# A nanobody on an AlpA family regulator: questions and answers

## The covered surface

The surface in question belongs to an AlpA family phage regulatory protein from Alkanindiges illinoisensis. The binder covers a loop at target Ser8 to Ile12, a stretch from Lys42 to Ala48 that is mostly strand, and a helix face with Trp32, Ile35 and Lys36. Target Phe14 and Leu54 add greasy patches, and Lys42, Lys45 and Asp57 add charge.

Target sequence: MQHNTLPSGANIRFMRLPEVLARYPVSRSSWWRGIKAGQYPKPYKLSANVTAWLESDIESFLQSLANQQGAGHE

The binder is a nanobody, numbered sequentially along its chain.

Starting binder sequence: EVQLQASGGGFVQPGGSLRLSCAASGSTSSIELMGWFRQAPGKEREFVSAIRWRGDDSSYYADSVKGRFTISRDNSKNTVYLQMNSLRAEDTATYYCAPMRRTTYPDADDYWGQGTQVTVSS

In silico complex, binder last:
């Protein structure tokens, strides 16, 4: 869906959990455990029942994995 | 701690406009995103719009308000604005502003304080 945004501003995009897991396929429980451990990007709470991740945070996380040189953190 | 107060609500006819303000008191140095939310009687709170507080002013709009509402900020006044145009009856709600918070839990609760009433009625 196309939407009207500020003429010069970049758009923020939010991703819900199914979309995140399509990009980085782990189980839901593993994803939340990794967030608590500081391994994965933290989301925002948009409403009482809606939690979402900034697309930019997910892209940065995926890029950081692609940039690793083989000696990773455990 | 930062505190946010929404203001600028009122009564308008369909098709009218209002500009809401959200003034921050205290330090905003830890805030990444500011958000506007609304709640109509008998409905769940709805996320309306967000703006990046520092750096560029990237923004987000819910589908229900795209093309009609514009979020903006003035960091020299520690203030976020929501320009609401082409108002409709379904925009009637109490509007809240809050710093958007990161969470490590799927169901974490938040508190947004008092809001400002917008009523769109002919």
């Amino acid at each position: 869906m196309q939407h009207n945004t500020l003429p010069s501003g970049a758009n923020i995009r939010f991703m819900r959990l199914p979309e995140v897991l399509a990009r980085y396929p782990v189980s839901r429980s593993s994803w939340w455990r990794g967030i608590k451990a500081g391994q994965y990007p933290k989301p925002y709470k948009l409403s009482a029942n809606v939690t979402a991740w900034l697309e930019s945070d997910i892209e940065s996380f995926l890029q950081s994995l692609a940039n690793q040189q083989g000696a990773g953190h455990e | 701690e930062v505190q946010l107060q929404a203001s600028g609500g009122g009564f308008v006819q369909p098709g009218g406009s209002l500009r809401l303000s959200c003034a921050a008191s205290g330090s905003t140095s830890s805030i990444e995103l500011m958000g506007w939310f609304r709640q109509a009687p008998g409905k769940e709170r709805e996320f309306v719009s967000a703006i990046r507080w520092r750096g560029d002013d990237s923004s987000y709009y819910a589908d229900s308000v795209k093309g009609r509402f514009t979020i903006s900020r003035d960091n020299s006044k520690n203030t976020v604005y929501l320009q609401m145009n082409s108002l409709r009856a379904e925009d009637t709600a109490t509007y809240y502003c809050a710093p958007m918070r990161r969470t490590t839990y799927p169901d974490a609760d938040d508190y947004w304080g008092q809001g400002t009433q917008v009523t769109v009625s002919s």

At the start, binder Ser58 and Ser59 (CDR2) lie along the Ala10 to Ile12 loop, Ser59 through backbone hydrogen bonds. Phe47 and Tyr60 (framework) cover Phe14. CDR3 spans the rest: Arg102 grips Lys42, Tyr44 and Asp57, Pro106 rests on Trp32, and Asp109 forms a salt bridge with Lys45.

Every structure and binding outcome here is a model's prediction, and experiments could disagree.

## Target Tyr44, Lys45 and the nearby helix

Q: What is the expected binding outcome of Glu32→Tyr (CDR1), Tyr105→Phe and Ala108→Asp (both CDR3) relative to the starting design?

A: Likely impaired, so the start stays the best design so far. Glu32 hydrogen-bonds target Tyr44; Tyr32 loses that and leans on Leu54 instead. Phe105, like Tyr105, only grazes the helix, and Asp108 keeps Ala108's backbone hydrogen bond to Lys45. Ser59 also loses its backbone bond to Ala10. The contacts don't show which substitution matters most.

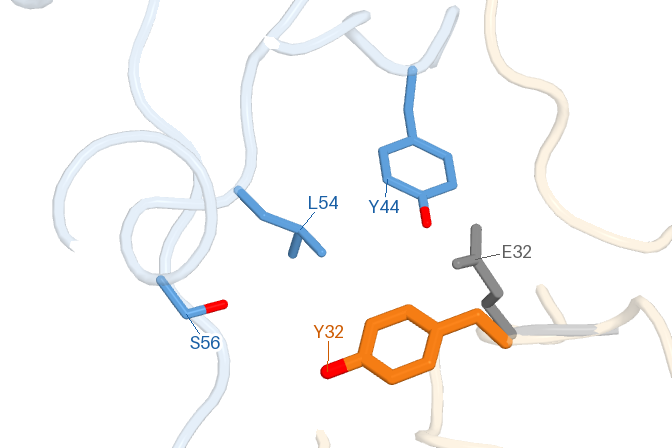
Close-up of Glu32→Tyr with target Tyr44, Leu54 and Ser56; the old side chain is gray, the new one orange and the target's residues blue. Only one of the repeated predictions is pictured each time, with dashes for its possible hydrogen bonds; the text goes by what most predictions agree on, which may be fewer bonds.

Q: Does the pair Arg101→Ile and Ala108→Glu, both in CDR3, impair binding of this binder to the target?

A: Yes, binding is predicted to be impaired, and neither substitution is kept. The binder settles in a different pose. Ala108's backbone bond to Lys45 gives way to a Glu108 salt bridge with target Arg28, a hydrogen bond to Trp32, a backbone hydrogen bond to Arg16 and contact with Leu17. Ile101 pairs with Lys45 through its backbone. Perhaps the new acid is drawn to Arg28's positive charge, at the expense of the original fit.

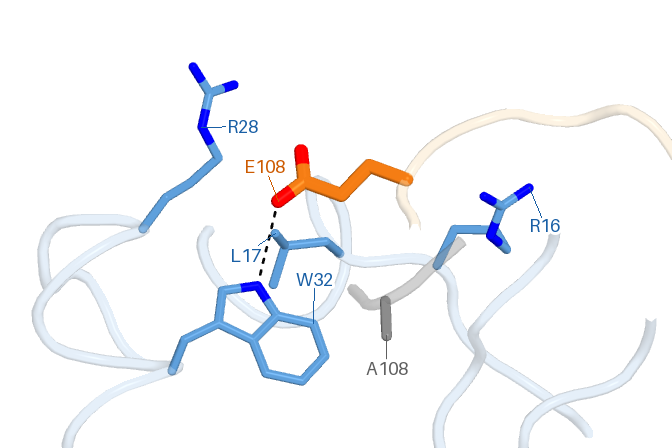
Close-up of Ala108→Glu, the old binder laid onto the new pose, with target Arg16, Leu17, Arg28 and Trp32.

Q: With respect to the target, would you kindly let me know whether the CDR3 mutant Thr103→Val, Thr104→Val, Tyr105→Ser is predicted to be an improvement on the best design so far?

A: Yes, an improvement, and all three substitutions are carried forward. Val103 keeps Thr103's backbone pairing with target Pro43 and adds side-chain contact there. Val104 still covers Ile35 and Lys42 and now reaches Lys36. Ser105, like Tyr105, touches the helix only lightly. The valines, less polar than threonine, probably suit Pro43 and Ile35 better, though the mutant doesn't separate them from Ser105.

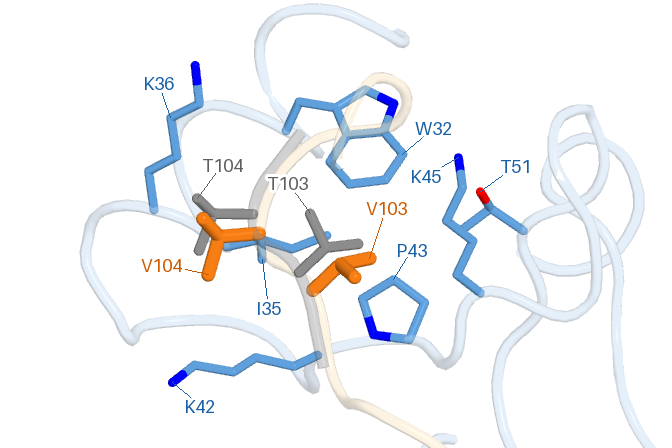
Close-up of Thr103→Val and Thr104→Val with target Trp32, Ile35, Lys36, Lys42, Pro43, Lys45 and Thr51.

Q: quick q: does Ser58→Leu (CDR2) with Arg101→Tyr and Val103→Ile (CDR3) make the binder bind the target better?

A: No, it is predicted to bind worse, and the best design so far stands. Leu58 touches Ala10 as well as Ile12, and Ile103 keeps the Pro43 pairing while reaching Lys45. Against that, Tyr101 loses Arg101's backbone pairing with Lys45, and Pro106 loses its own backbone bond to the same residue. Weaker hold on Lys45 may be the cost, but three substitutions changed together.

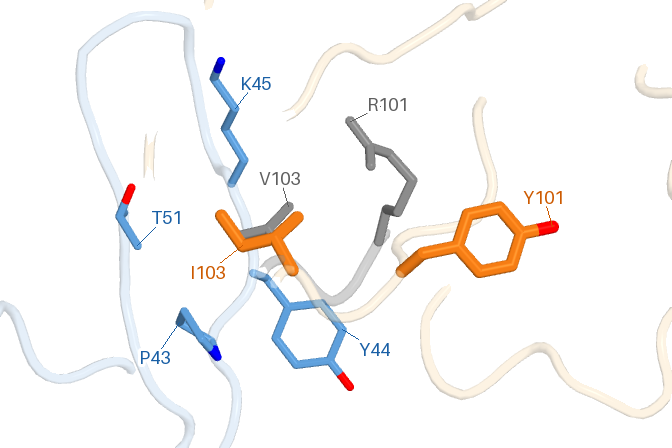
Close-up of Arg101→Tyr and Val103→Ile with target Pro43, Tyr44, Lys45 and Thr51.

Q: What is the expected binding outcome of Glu32→Gly (CDR1) and Arg102→Pro (CDR3) relative to the best design so far?

A: Likely impaired; neither is adopted. Gly32 has no side chain to replace Glu32's hydrogen bond to target Tyr44. Pro102 still rests on Lys42 and Tyr44 but gives up Arg102's hydrogen bonds to both and its salt bridge with target Asp57. Val103 gains contact with Lys45. The lost polar bonds probably outweigh that gain in this background.

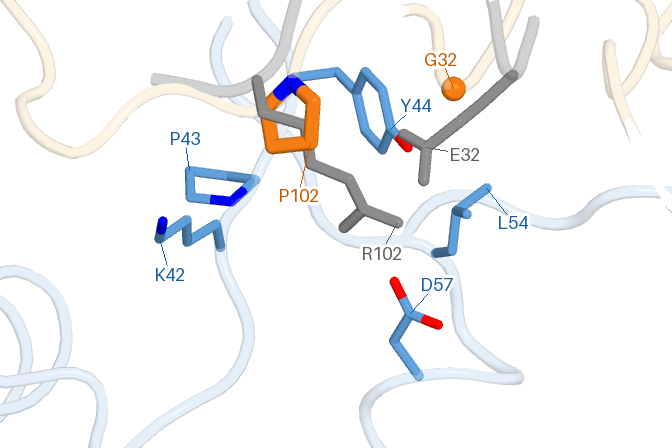
Close-up of Glu32→Gly and Arg102→Pro with target Lys42, Pro43, Tyr44, Leu54 and Asp57.

## Target Trp32 and the Lys42 to Ser47 stretch

Q: Does the mutant Ser59→Asp (CDR2), Pro106→Glu and Asp107→Leu (CDR3) impair binding of this binder to the target?

A: No; binding is predicted to stay about the same, and the best design so far is unchanged. Asp59 keeps Ser59's backbone pairing with target Ala10 and Ile12. Glu106 still lies on Trp32 and holds the backbone bond to Lys45, while adding a salt bridge with Arg28. Leu107 gives up Asp107's light touch on Lys45. The largely preserved contacts fit a neutral result.

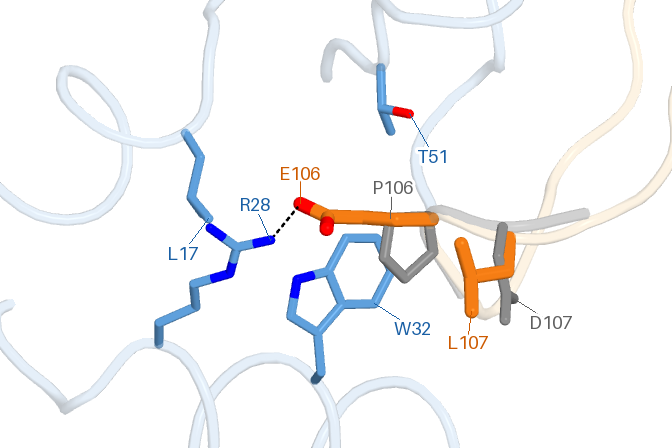
Close-up of Pro106→Glu and Asp107→Leu with target Leu17, Arg28, Trp32 and Thr51.

Q: With respect to the target, would you kindly let me know whether Arg102→Val, Val103→Ile and Pro106→Val, all in CDR3, are together predicted to improve on the best design so far?

A: No, a large step backward, and none is kept. Before the change, Arg102 bonds to target Lys42, Tyr44 and Asp57, Val103 pairs with Pro43, and Pro106 covers Trp32. Afterwards the model can't place the binder reliably, so there are no new contacts to compare. The cause can't be assigned to any one substitution.

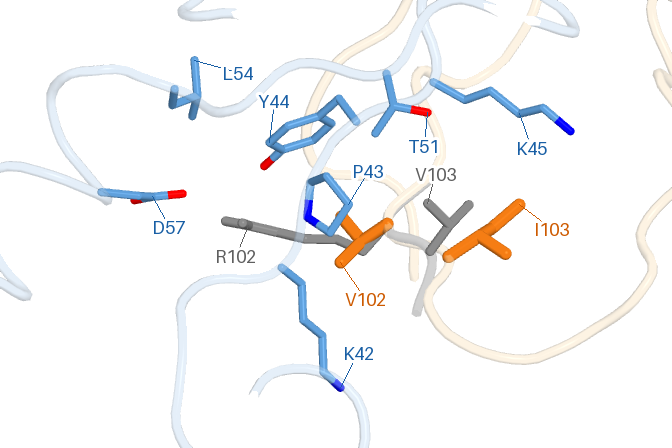
Close-up of Arg102→Val and Val103→Ile with target Lys42, Pro43, Tyr44, Lys45, Thr51, Leu54 and Asp57.

Q: quick q: does Leu33→Ile (CDR1), Arg52→Gly (CDR2) and Arg102→Asn (CDR3) make the binder bind the target better?

A: No, it is predicted to bind far worse, and the best design so far holds. Leu33 normally rests on target Tyr44, Arg52 lightly meets Ile12 and Ser56, and Arg102 makes its polar bonds to Lys42, Tyr44 and Asp57. The mutant has no trustworthy modelled position, which leaves the reason open.

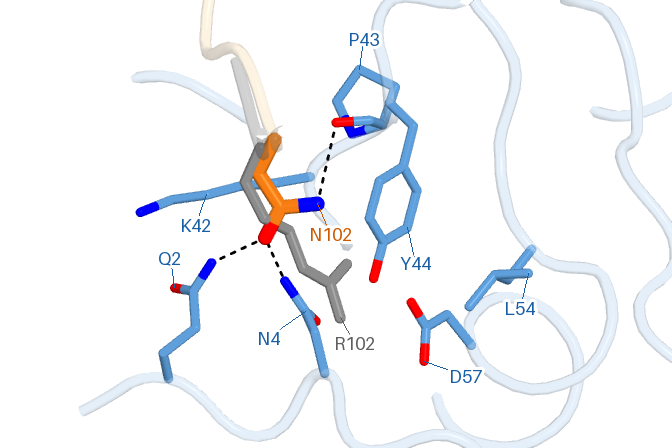
Close-up of Arg102→Asn with target Gln2, Asn4, Lys42, Pro43, Tyr44, Leu54 and Asp57.

Q: What is the expected binding outcome of Glu32→Gly (CDR1), Arg101→Tyr and Asp110→Met (CDR3) relative to the best design so far?

A: Likely improved, and all three are carried forward. Some contacts go: Glu32's hydrogen bond to target Tyr44, Arg101's backbone pairing with Lys45, and Ala108's backbone bond to Lys45. In return, Met110 extends Asp110's contact with Lys45 to Leu46 and Ser47, and Val103 reaches Lys45. A long, uncharged side chain plausibly suits Leu46 better than an acid, but the mutant doesn't isolate Met110.

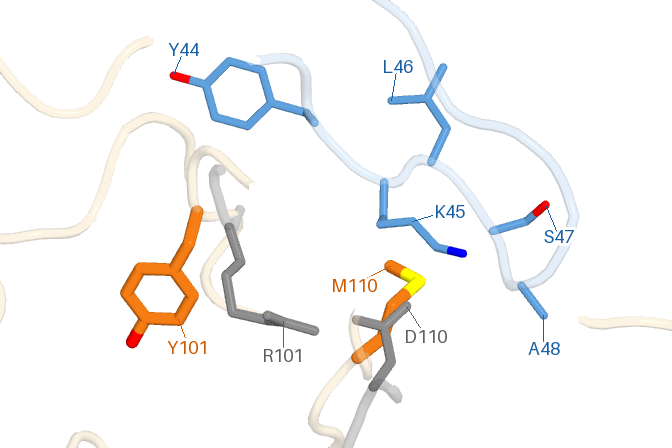
Close-up of Arg101→Tyr and Asp110→Met with target Tyr44, Lys45, Leu46, Ser47 and Ala48.

Q: Does Asp57→Arg (CDR2) with Arg102→Pro (CDR3) impair binding of this binder to the target?

A: No, it is predicted to improve binding, and both substitutions join the best design so far. Pro102 keeps contact with target Lys42 and Tyr44 while losing Arg102's hydrogen bonds and its salt bridge with target Asp57. Binder Arg57 sits loosely near Ser8 and Ala10, where binder Asp57 grazed Gly9. These contacts don't explain the gain. The same proline sat in a weaker mutant earlier, alongside Gly32 but without Tyr101, Met110 or Arg57, so its value seems to depend on its surroundings.

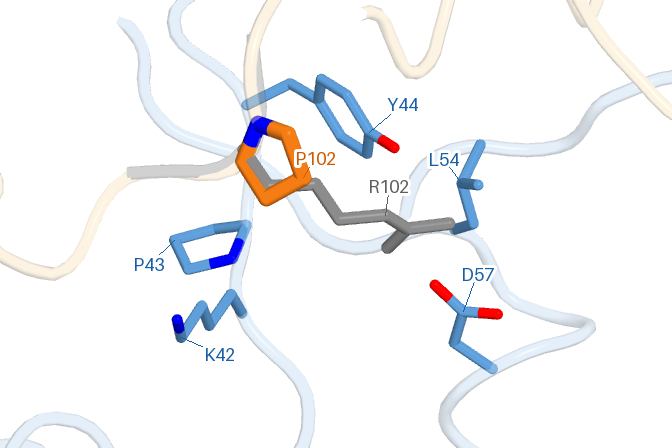
Close-up of Arg102→Pro with target Lys42, Pro43, Tyr44, Leu54 and Asp57.

## The Ala10 to Ile12 loop and the surfaces beside it

Q: With respect to the target, would you kindly let me know whether Leu33→Gly (CDR1), Ser59→Asp (CDR2) and Val104→Phe (CDR3) are together predicted to improve on the best design so far?

A: No, a large step backward; none is adopted. Leu33 covers target Phe14 and Tyr44, Ser59 pairs with Ala10 and Ile12, and Val104 lies on Ile35, Lys36 and Lys42. The mutant's placement is too uncertain to read. Gly33 has no side chain to cover Phe14 and Tyr44, which may contribute, as may the bulk of Phe104.

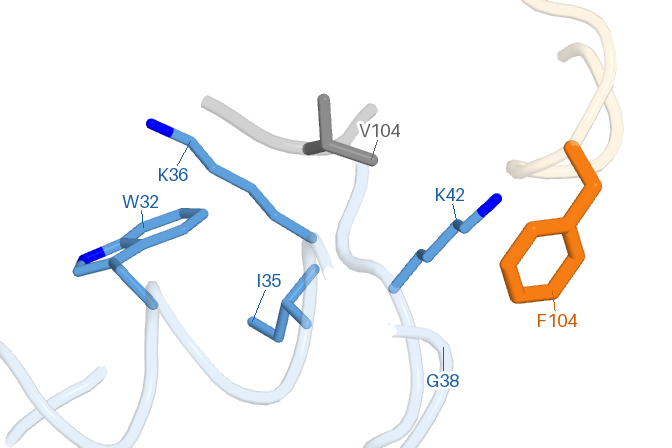
Close-up of Val104→Phe, the variant laid onto the earlier design's pose, with target Trp32, Ile35, Lys36, Gly38 and Lys42.

Q: quick q: does Arg57→Gln and Ser58→Met (CDR2) with Pro106→Ile (CDR3) make the binder bind the target better?

A: No, it is predicted to bind far worse, so the best design so far remains. The contact changes look small. Gln57 loses Arg57's loose touch on target Ser8 and Ala10, and Met58 keeps Ile12 but not Ala10. Ile106 still covers Trp32 and holds the backbone bond to Lys45. Nothing here accounts for so large a drop.

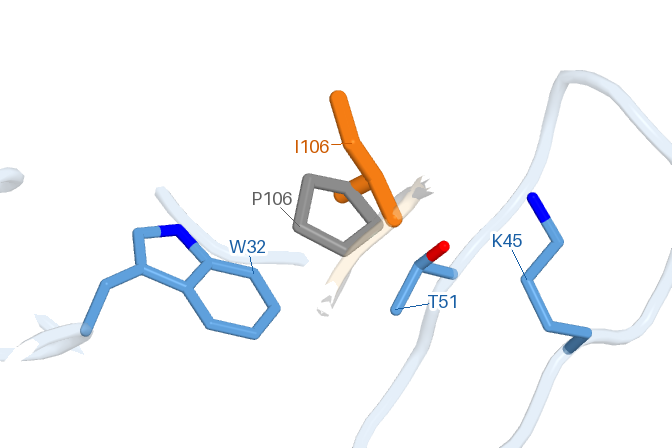
Close-up of Pro106→Ile with target Trp32, Lys45 and Thr51.

Q: What is the expected binding outcome of Ala50→Ile and Ser58→Lys (CDR2) with Val103→Ile (CDR3) relative to the best design so far?

A: Likely impaired, and severely; nothing is kept. Ile50 now presses on target Phe14, while framework Phe47 loses both Phe14 and Leu46. Lys58 spreads over Gly9 to Ile12, and Ile103 keeps its Pro43 pairing but drops Lys45. The larger Ile50 may be displacing Phe47, though the other two substitutions could also contribute.

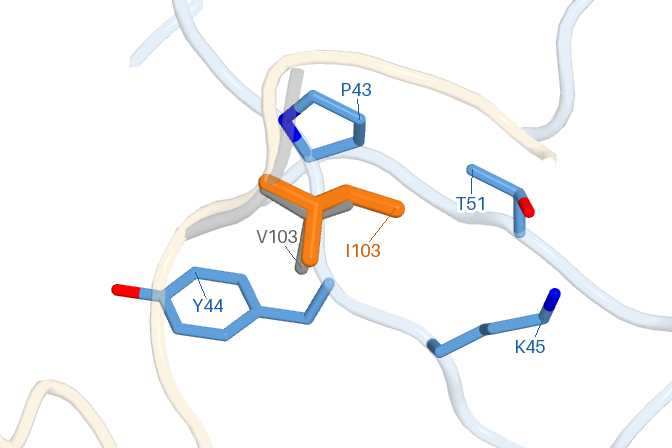
Close-up of Val103→Ile with target Pro43, Tyr44, Lys45 and Thr51.

Q: Does the CDR2 pair Arg52→His and Ser58→Asn impair binding of this binder to the target?

A: Yes, binding is predicted to be strongly impaired, and the pair is dropped. Asn58 keeps target Ile12 but loses Ala10, and neighboring Ser59 loses its backbone bonds to both. His52 retains only a light touch on Leu54. Phe37 gains Leu46, and Tyr60 gains Arg13 and Leu54. Losing the backbone pairing with the loop is a likely cost that these gains don't cover.

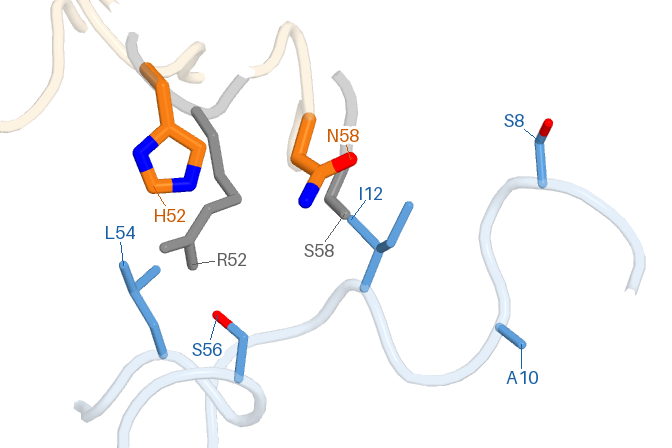
Close-up of Arg52→His and Ser58→Asn with target Ser8, Ala10, Ile12, Leu54 and Ser56.

Q: With respect to the target, would you kindly let me know whether Ser58→Val (CDR2), Ser105→Tyr and Met110→Asp (CDR3) are together predicted to improve on the best design so far?

A: No, a large step backward, and the best design so far stays. Two of these restore starting residues, Tyr105 and Asp110. Ser58 had covered target Ala10 and Ile12, and Met110 had covered Lys45, Leu46 and Ser47. No dependable pose emerges for the mutant. An acid at 110 is probably a poorer match for Leu46, but Val58 arrives at the same time.

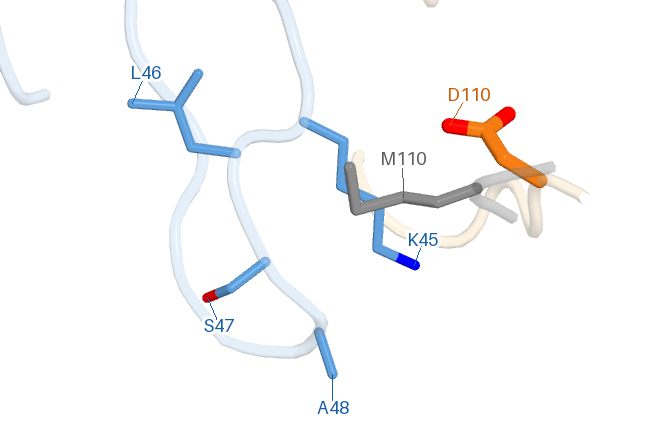
Close-up of Met110→Asp with target Lys45, Leu46, Ser47 and Ala48.

Q: quick q: does Ser59→Glu (CDR2) with Tyr101→Thr (CDR3) make the binder bind the target better?

A: No, it is predicted to bind far worse, and neither is kept. Glu59 only skims target Ala10, Asn11 and Ile12, without Ser59's backbone pairing. Thr101 touches Pro43 and Tyr44 as lightly as Tyr101 does. Leu33 gains Leu54 and Phe37 gains Leu46. Glutamate's greater size may disturb the close pairing with the loop.

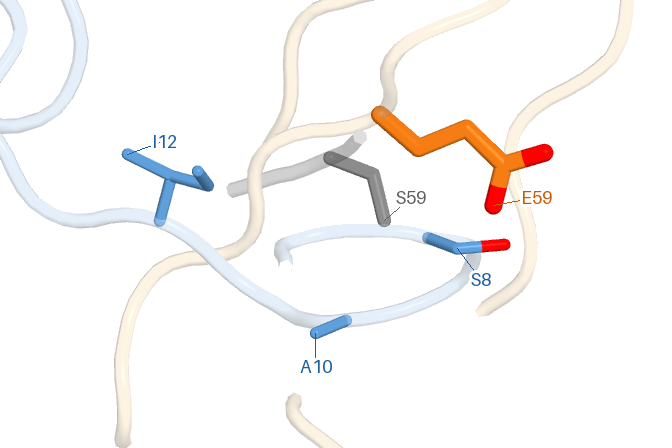
Close-up of Ser59→Glu with target Ser8, Ala10 and Ile12.

Q: What is the expected binding outcome of Leu33→Tyr (CDR1), Ser58→Ile (CDR2) and Pro102→Ser (CDR3) relative to the best design so far?

A: Likely impaired, again by a wide margin; none is adopted. Leu33 covers target Phe14 and Tyr44, Ser58 meets Ala10 and Ile12, and Pro102 lies on Lys42 and Tyr44. The model gives no reliable position for the replacements. Tyr33 and Ile58 are both larger than what they replace and may crowd the interface, but that remains a guess.

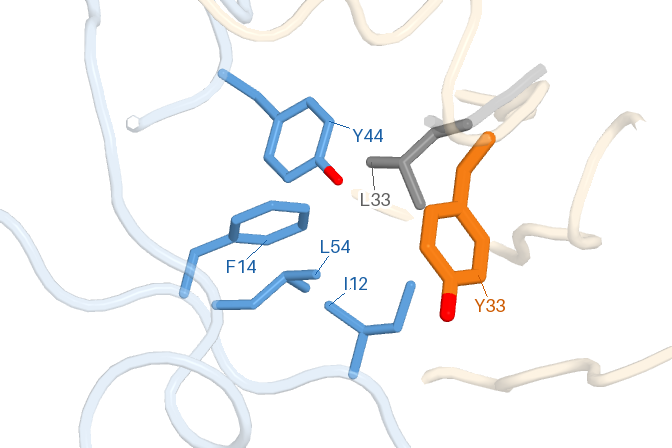
Close-up of Leu33→Tyr with target Ile12, Phe14, Tyr44 and Leu54.

Q: Does the mutant Arg57→Leu and Ser59→Tyr (CDR2) with Met110→His (CDR3) impair binding of this binder to the target?

A: Yes, binding is predicted to be strongly impaired, and the best design so far is unchanged. Tyr59 keeps the backbone pairing with target Ala10 and Ile12 and adds Gly9, while Leu57 gains a backbone pairing with Ala10. His110, however, keeps Lys45 and loses Leu46 and Ser47. The shorter, more polar histidine may be part of the problem, though it isn't tested alone.

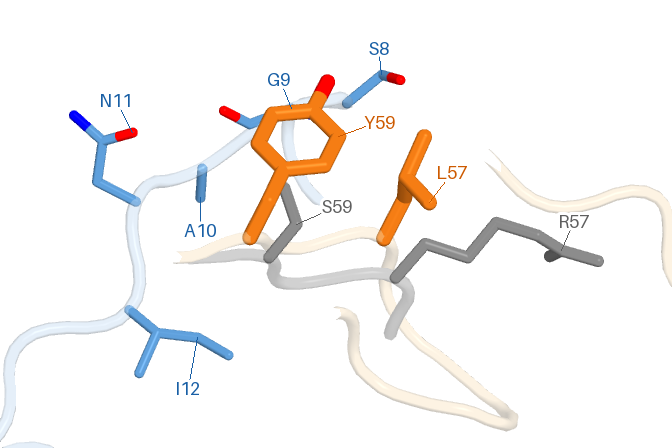
Close-up of Arg57→Leu and Ser59→Tyr with target Ser8, Gly9, Ala10, Asn11 and Ile12.

The overall best is therefore the design completed by Asp57→Arg and Arg102→Pro. It also carries Glu32→Gly, Arg101→Tyr, Thr103→Val, Thr104→Val, Tyr105→Ser and Asp110→Met, and is predicted to bind far better than the start.

Final binder sequence: EVQLQASGGGFVQPGGSLRLSCAASGSTSSIGLMGWFRQAPGKEREFVSAIRWRGDRSSYYADSVKGRFTISRDNSKNTVYLQMNSLRAEDTATYYCAPMYPVVSPDADMYWGQGTQVTVSS

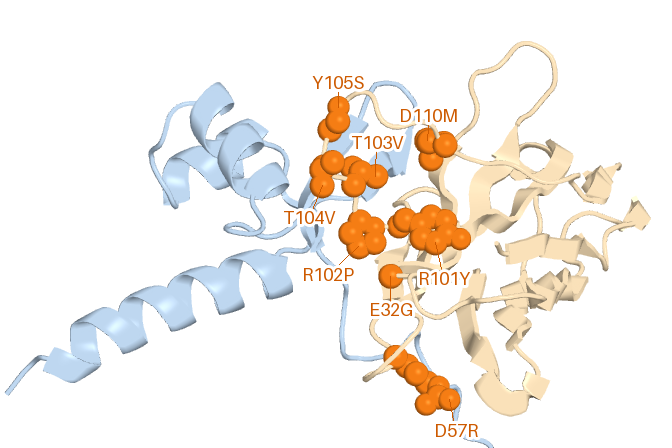
The whole final complex, target pale blue and binder pale orange, with the side chains that differ from the start as orange spheres.

## What this target wants from a binder

Q: Which binder positions carry the interface, and what does each need?

A: The predictions favor a small residue at 58 against target Ala10 and Ile12: serine stays, while Leu, Met, Lys, Asn, Val and Ile all appear in weaker mutants. At 59, serine's backbone pairing with that loop looks worth protecting. Asp59 is tolerated in one mutant but present in a much weaker one, and Glu and Tyr fare badly in combination.

Leucine is favored at 33, over target Phe14 and Tyr44; Ile, Gly and Tyr there all come with large predicted losses. Compact, greasy valines suit 103 and 104, beside Pro43 and Ile35, whereas Ile103 and Phe104 appear only in weaker mutants. Proline at 106 suits Trp32. Glutamate there is tolerated, but Val and Ile accompany large losses. Methionine at 110, along Lys45 to Ser47, is favored over Asp or His.

Proline at 102 is favored only in the later background, so it is best judged with its neighbors. Acids at 108 are best avoided, since both mutants carrying them are predicted to be weaker. Almost every lesson comes from substitutions made together, so each is a lead to test singly.